# Fitting a minibinder to a thioredoxin domain

A tryptophan sits in a surface loop of our target, just ahead of a Cys-Gly-Pro-Cys motif, offering a broad ring for a binder to lean on. The target is a thioredoxin domain-containing protein from Flavobacteriaceae, and its partner is a 72-residue minibinder. Every structure and effect on binding here comes from computation, not experiment.

Target sequence: MGRIIYTLLLVFSVTLGLHAQQENEVKTDAEKSIWSPTMKAAIEKATTENKPILIYFTGSDWCGPCINLDKNLFHTEKFEEFATENLALYTADFPRNRDLVSKENRKINKELIHRYDQSSFPTIILVDAKGEVLGRKNGAYLPEYYFPFFEKIVSQYK

Starting binder: GDGLDVELVNGENGQYYRYRDNYDDDDDDDEEEPPMARQLRREGKLTPLMELLLKYDNDPSTERLIRRVAAQ

Predicted complex (target, then binder):
């Protein structure tokens, strides 16, 4: 009687461990994020680490090309490793569900659209810590076209 | 509506979404510029990001950050 109970518990414990591993990805945005939570934090990181800032203009819950770019570029290990070493990052998100972005960030994001004359999604702009434009890509491209663009800007950044 | 107005545009190099700014913004006509922004503007050192931060963030750490950026 007791030996059978121990065997069932061991098998059950292994299966629970596998399920727990699959659910860890739900928290990655906030806990693992290389993306600064505010434009101020991105500027502070860029100034402190002497890095350019990538400002990503997106519509996270409606923009199909943006969602594909997230999956195929920004949420890849290659990009995350490159950006950790070379960039400060900020997402200027314009979701249909306004609760996805704080009131403060919505105001900042609207100002960023206006100041950089951006009217298309997706768009990335690389700027220095003062906000001067180093390079821009409007629209979605295959991921292979982004790294030469990033590398040229980063290699020339003082 | 849903508060965001975008339209799909057929461009020469493919489709993209154009943002139409039809939000009814509070007319935050802030005629009084923060003193630090005014000083930097007179010195020719006020940049778009500095102005944006000084307008929307009153934390003293923001002014310290802006001074560091301006000193570059």
């Amino acid at each position: 009687m007791g030996r059978i109970i121990y065997t069932l518990l061991l098998v059950f414990s292994v299966t629970l461990g596998l399920h727990a591993q699959q659910e860890n990805e739900v928290k990655t945005d906030a806990e693992k994020s290389i993306w600064s939570p505010t434009m101020k934090a991105a500027i502070e990181k860029a100034t402190t680490e002497n890095k350019p800032i990538l400002i990503y203009f997106t519509g996270s819950d409606w923009c199909g090309p943006c969602i594909n770019l997230d999956k195929n570029l920004f949420h890849t290990e290659k990009f995350e490793e490159f950006a950790t070493e070379n960039l400060a990052l900020y997402t200027a998100d314009f979701p249909r569900n306004r609760d996805l972005v704080s009131k403060e960030n919505r105001k900042i994001n609207k100002e960023l659209i206006h100041r950089y004359d951006q009217s298309s999604f997706p768009t990335i702009i690389l700027v220095d810590a003062k906000g001067e434009v180093l390079g821009r890509k409007n629209g979605a491209y295959l991921p292979e076209y982004y790294f030469p663009f990033f590398e040229k800007i980063v290699s020339q950044y003082k | 509506g849903d508060g965001l107005d975008v339209e799909l545009v057929n461009g020469e190099n493919g489709q993209y979404y154009r943002y139409r700014d039809n939000y009814d913004d509070d007319d935050d006509d802030d005629e009084e510029e923060p003193p630090m922004a005014r000083q930097l503007r007179r010195e020719g050192k006020l940049t778009p990001l500095m102005e944006l931060l000084l307008k929307y963030d009153n934390d003293p750490s923001t002014e310290r950050l802006i001074r560091r950026v301006a000193a570059q």

The binder's strands initially cover that tryptophan, W62, and pair with the target's backbone at S119 and F121. Its second and third helices lie around target K40, I43, I108 and K130. Each variant mutates the current lead, and its mutations are kept only if predicted binding improves.

## Variant 1

With L to I at position 4, D to E at 21, Q to E at 39 and L to F at 49, predicted affinity stays about the same. F49 keeps leucine's contacts, adding target I53, V127, A129 and a backbone hydrogen bond to K130. However, binder T47 loses its bond to K130, and I4 trades target W62 for R96, so gains and losses may cancel.

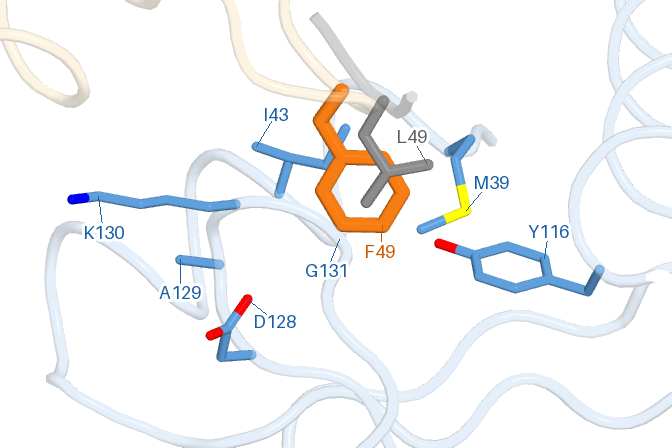
L to F at position 49, with the old side chain gray, the new one orange, and target residues including M39, I43 and K130 blue. These views use one predicted model apiece and draw its polar contacts as dashes; the description keeps to bonds found in a majority of the models.

## Variant 2

Changing V to L at position 6, L to R at 65 and V to Y at 69 is predicted to loosen binding. V6 touched target W62 and F121, while L65 and V69 lay along the helix bearing I43. The variant cannot be placed reliably, but larger side chains may crowd these contacts.

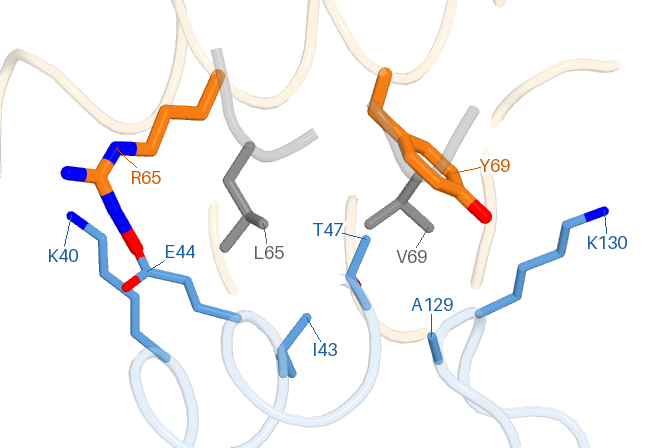
L to R at position 65 and V to Y at 69, near target I43, E44 and T47.

## Variant 3

Our calculations indicate that D to E at position 26 is neutral toward complex formation. Neither acid holds a lasting target contact from this loop, and the charge is unchanged.

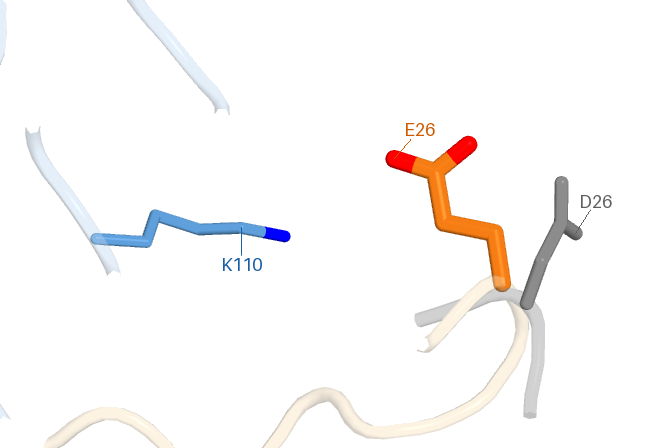
D to E at position 26, near target K110.

## Variant 4

As for Y to E at position 23, T to F at 47 and E to Q at 51, modelled binding ends up far worse. Y23 rested on target K110, binder T47 hydrogen-bonded to the K130 backbone, and E51 paired with target R115. No dependable structure emerges, but phenylalanine lacks threonine's hydroxyl and glutamine cannot form a salt bridge.

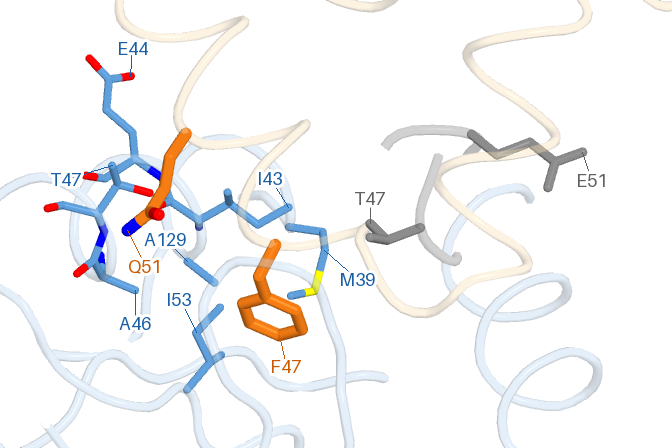
T to F at position 47 and E to Q at 51, overlaid on the earlier pose with target M39, I43 and A129.

## Variant 5

R to H at position 18, Y to S at 19 and P to E at 48 give a binder expected to be looser than the current lead. R18 met target S119, Y19 covered I113, S119 and F121, and P48 only grazed the target. The new arrangement is uncertain, though losing the ring at 19 plausibly undermines the strand pairing.

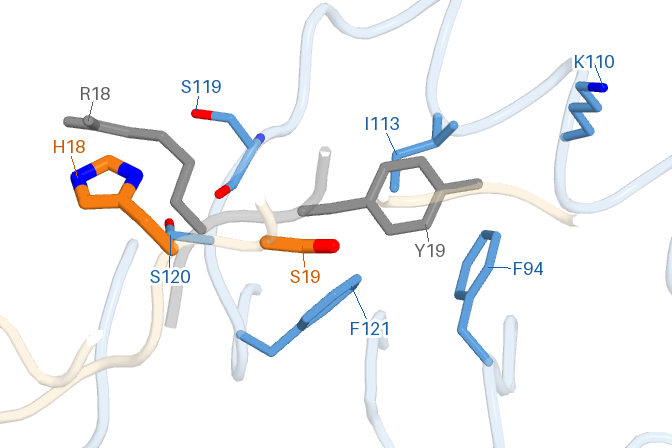
Y to S at position 19 and R to H at 18, near target I113, S119 and F121.

## Variant 6

For L to F at position 4, T to V at 47, L to F at 49 and V to A at 69, predicted affinity goes down. The new contacts are unresolved. F49 was tolerated in variant 1, so suspicion falls on extra bulk beside target W62, the lost hydroxyl beside K130, or reduced packing against target T47.

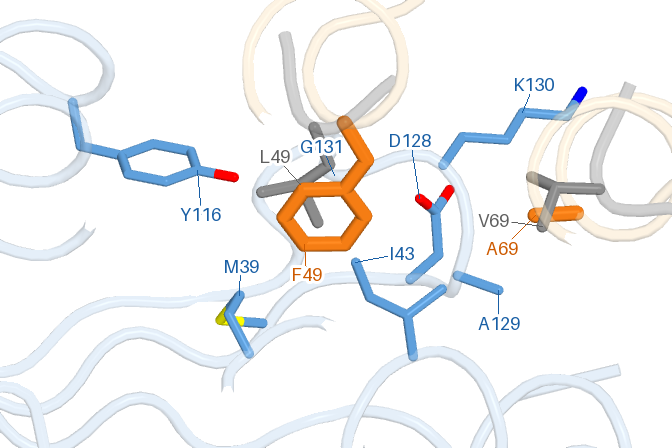
L to F at position 49 and V to A at 69, near target M39, I43 and K130.

## Variant 7

Changing E to P at position 12, Q to P at 15, D to E at 26 and D to V at 57 is predicted to tighten binding. D57 formed a salt bridge with target K40. Valine merely brushes K40 and I108, while binder D59 takes over the bridge. The other positions lack steady contacts, though the prolines may stiffen the binder. All four mutations enter the current lead.

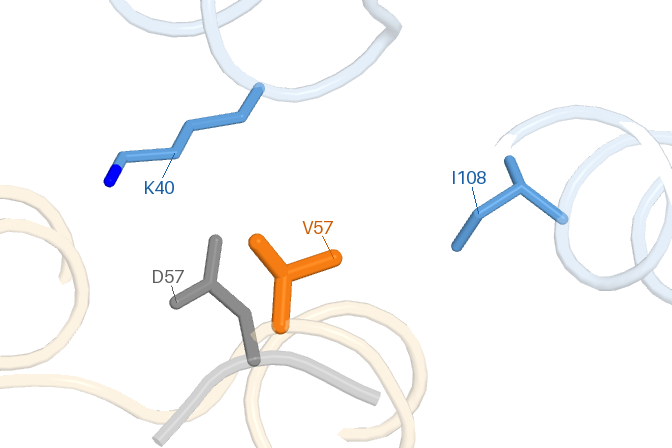
D to V at position 57, near target K40 and I108.

## Variant 8

Our calculations indicate that L to M at position 4, Y to V at 17, L to E at 53 and Q to H at 72 strongly disfavor the complex. Y17 lay against target W62 and F121, and L53 against K40 and I43. Without a trustworthy structure, we can only infer that removing a ring and charging a nonpolar contact are costly.

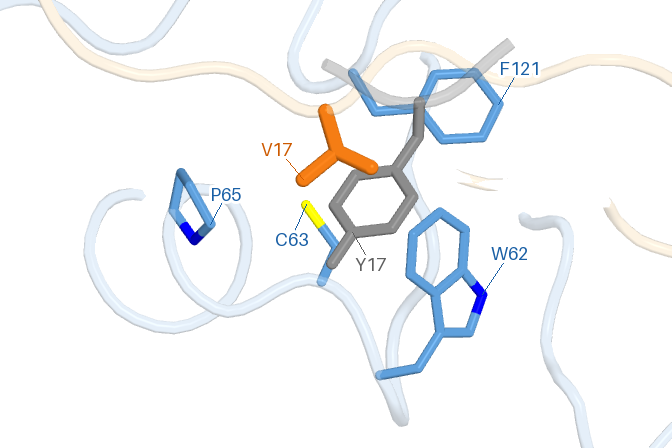
Y to V at position 17, near target W62, C63, P65 and F121.

## Variant 9

As for D to N at position 25, L to Q at 49, E to A at 51 and R to I at 68, modelled binding ends up far worse. L49 sat among target M39, I43, K130 and G131, a patch that may reject polar glutamine. Alanine also forfeits the salt bridge to target R115, and isoleucine the hydrogen bond to T48. Where this variant sits is unclear.

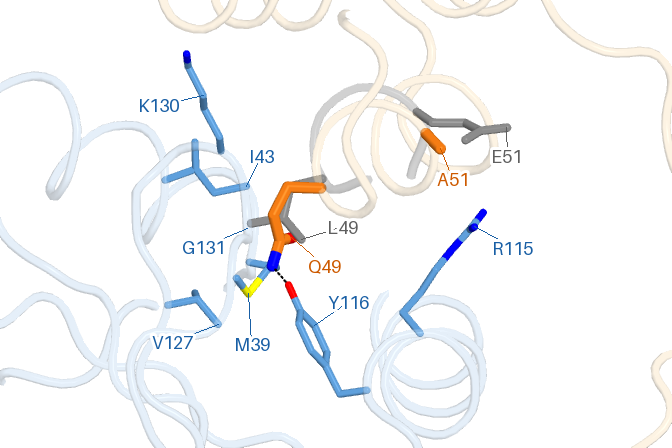
L to Q at position 49 and E to A at 51, near target M39, I43 and R115.

## Variant 10

A to L at position 70 gives a binder expected to be tighter than the current lead. Neither residue steadily touches the target, but neighboring V69 gains contact with target A129. Leucine may act indirectly, by adjusting how the third helix sits. It is carried forward.

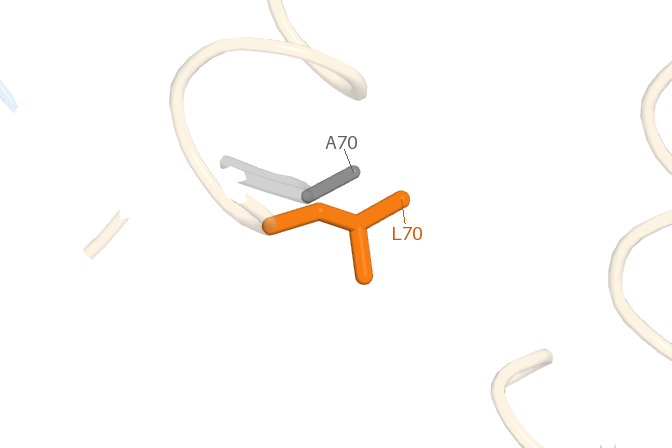
A to L at position 70, with no target residue close enough to draw.

## Variant 11

With P to E at position 60, predicted affinity is essentially unchanged. This site at the start of the third helix makes no stable target contact with either side chain.

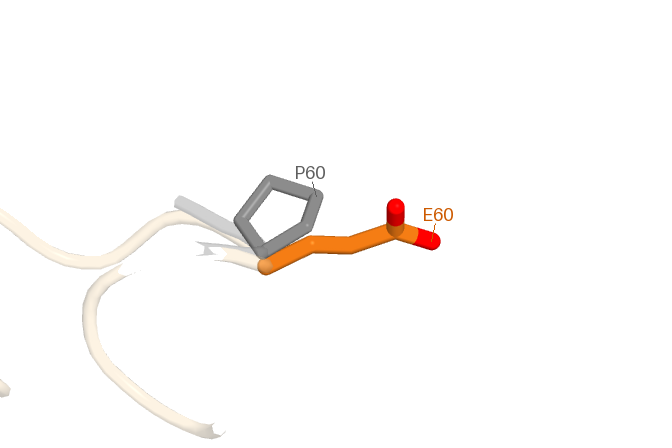
P to E at position 60, with no target residue within drawing range.

## Variant 12

Changing D to E at position 30, M to A at 50 and D to T at 59 is predicted to tighten binding. T59 replaces the salt bridge to target K40 with a hydrogen bond, while position 30 stays off the interface. Beside A50, binder P48 now meets target G131, and L49 takes over from binder T47 in bonding to the K130 backbone. Trimming methionine may let this segment settle, although no mutation is tested alone. All three join the current lead.

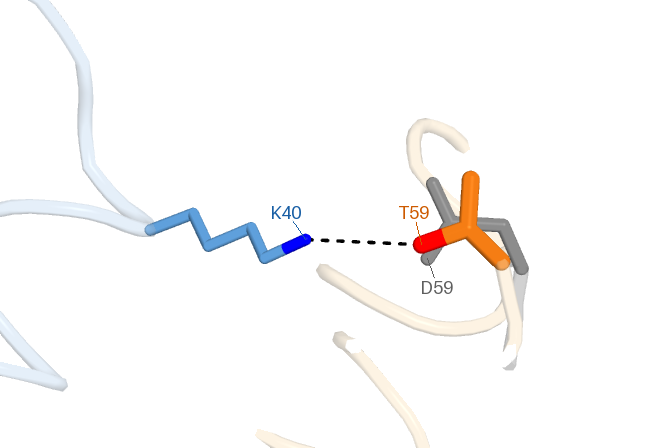
D to T at position 59, near target K40.

## Variant 13

Our calculations indicate that Y to T at position 23 is roughly neutral. Tyrosine's contact with target K110 disappears, suggesting that this loop contact contributes little.

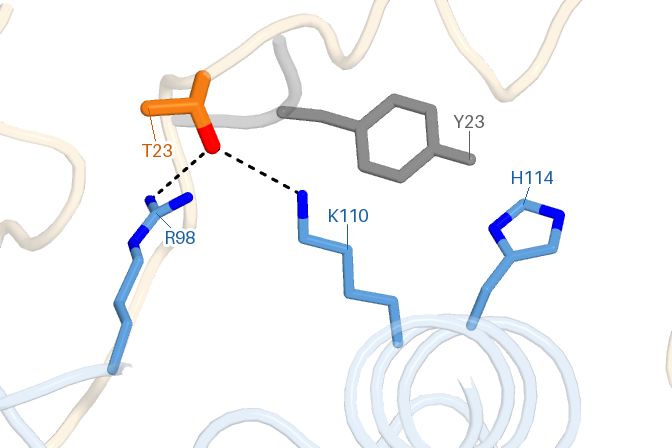
Y to T at position 23, near target R98, K110 and H114.

## Variant 14

As for L to D at position 4, R to K at 64 and V to L at 69, modelled binding ends up much as before. Position 4 lets go of target W62, and position 64 remains uninvolved. L69 keeps valine's contacts with target T47, A129 and K130, so a slightly larger aliphatic group appears acceptable.

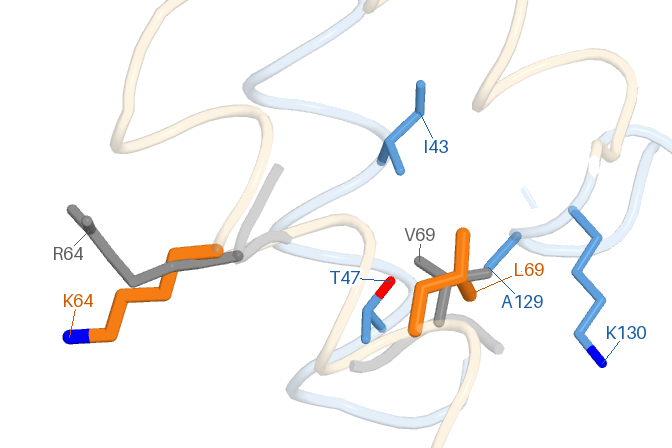
V to L at position 69 and R to K at 64, with target T47, A129 and K130.

## Variant 15

V to H at position 69 gives a binder expected to be far looser than the current lead. Histidine touches the same target residues as valine. Binder L65 loses target I43, but that also happens in variant 14, so contacts alone do not explain the drop. Perhaps the polar ring sheds water without gaining a hydrogen bond in return.

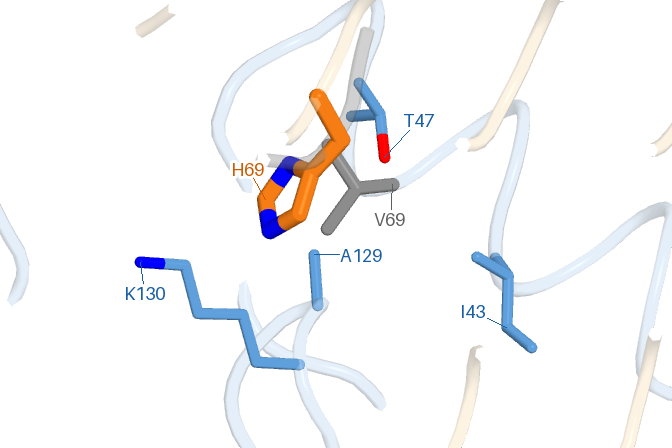
V to H at position 69, near target I43, T47, A129 and K130.

## Variant 16

With Y to R at position 17, T to S at 47 and S to R at 61, predicted affinity goes down. R17 loses tyrosine's contacts with target W62, C63 and P65, and the backbone bonds to F121 and S119 both vanish, suggesting that the strand peels away. R61 pairs with target E44 but puts a positive charge beside K40, serine's former partner. S47 still touches target K130.

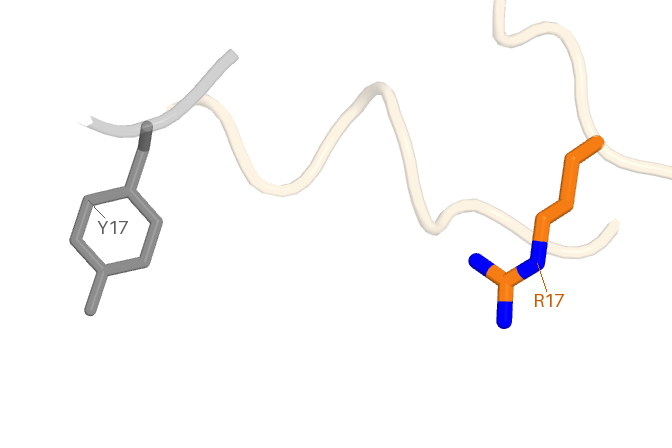
Y to R at position 17, with the old binder overlaid on the new pose and no target residue near enough to draw.

## Variant 17

Changing D to P at position 21, L to A at 52, L to E at 53 and R to V at 68 is predicted to loosen binding greatly. L52 nestled against target I108, E111 and L112, L53 against K40 and I43, and R68 paired with E44. No convincing placement emerges, but stripping both leucines from the second helix is a plausible cause.

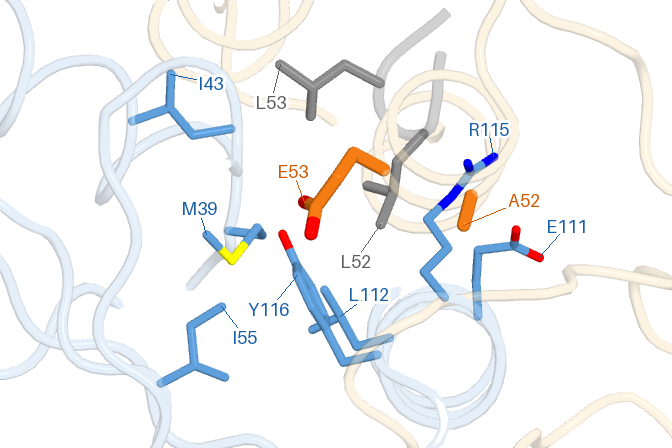
L to A at position 52 and L to E at 53, overlaid on the earlier pose with target I43, E111 and L112.

## Variant 18

Our calculations indicate that L to Y at position 52, S to Q at 61 and L to Y at 65 strongly disfavor the complex. The leucines fitted against target helices at I108 and I43, and S61 bonded to K40. Every replacement is larger, so crowding is possible, though the new geometry is uncertain.

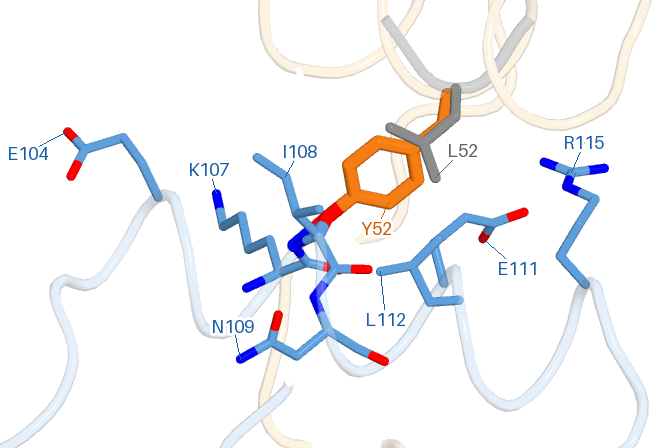
L to Y at position 52, near target I108, E111 and L112.

## Variant 19

As for G to D at position 3, Y to M at 17, L to Y at 49 and V to W at 69, modelled binding ends up far worse. The binder loses its ring beside target W62 and gains bulky rings at two positions adjoining K130. Either change could hurt, and there is no reliable structure to separate them.

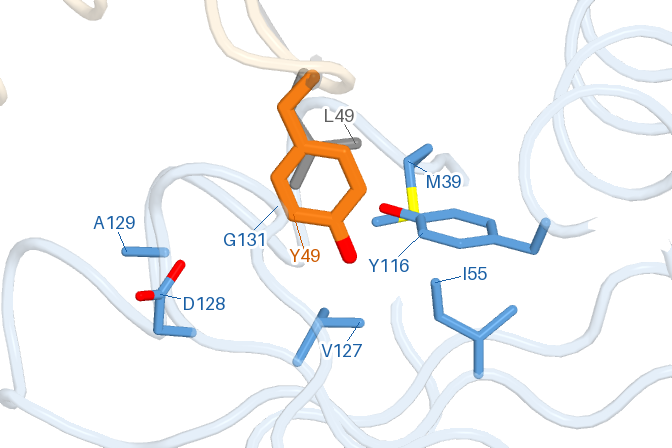
L to Y at position 49, near target M39, Y116 and V127.

## What the target wants

The best design is variant 12, which includes the mutations of variants 7 and 10 and is predicted to bind far better than the start.

Final binder: GDGLDVELVNGPNGPYYRYRDNYDDEDDDEEEEPPMARQLRREGKLTPLAELLLKYVNTPSTERLIRRVLAQ

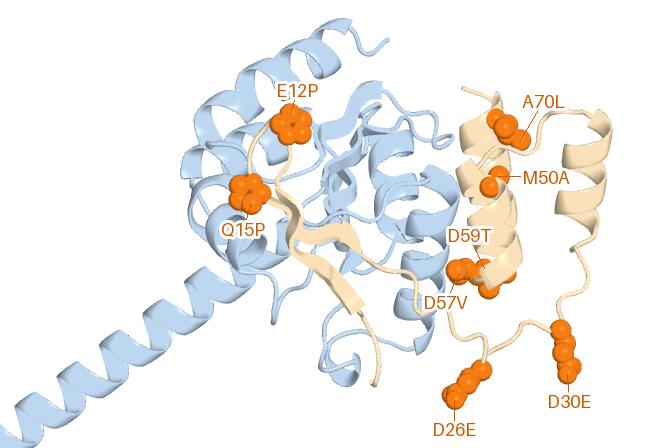
The final complex, with the target pale blue, the binder pale orange and side chains that differ from the start as orange spheres.

On the binder's strand, the predictions favor aromatic Y17 against target W62 and P65, and Y19 against I113 and F121, both with backbone pairing intact. On the helices, they favor moderately sized nonpolar side chains: L49, L53 and L65 around target I43, L52 against I108 and L112, and valine or leucine at 69. Small hydroxyl-bearing residues at 59, 61 and 62 bond to target K40, while binder E51 and R68 pair with target R115 and E44.

The predicted gains come from mutations at the edge of this interface or outside it, and binder positions 4, 23, 26 and 60 appear forgiving. The predictions argue against removing the rings at 17 and 19, or placing polar residues, tyrosine or tryptophan at the nonpolar helix contacts. Of these warnings, only histidine at 69 is tested alone, and the rest are inferred from combined mutations.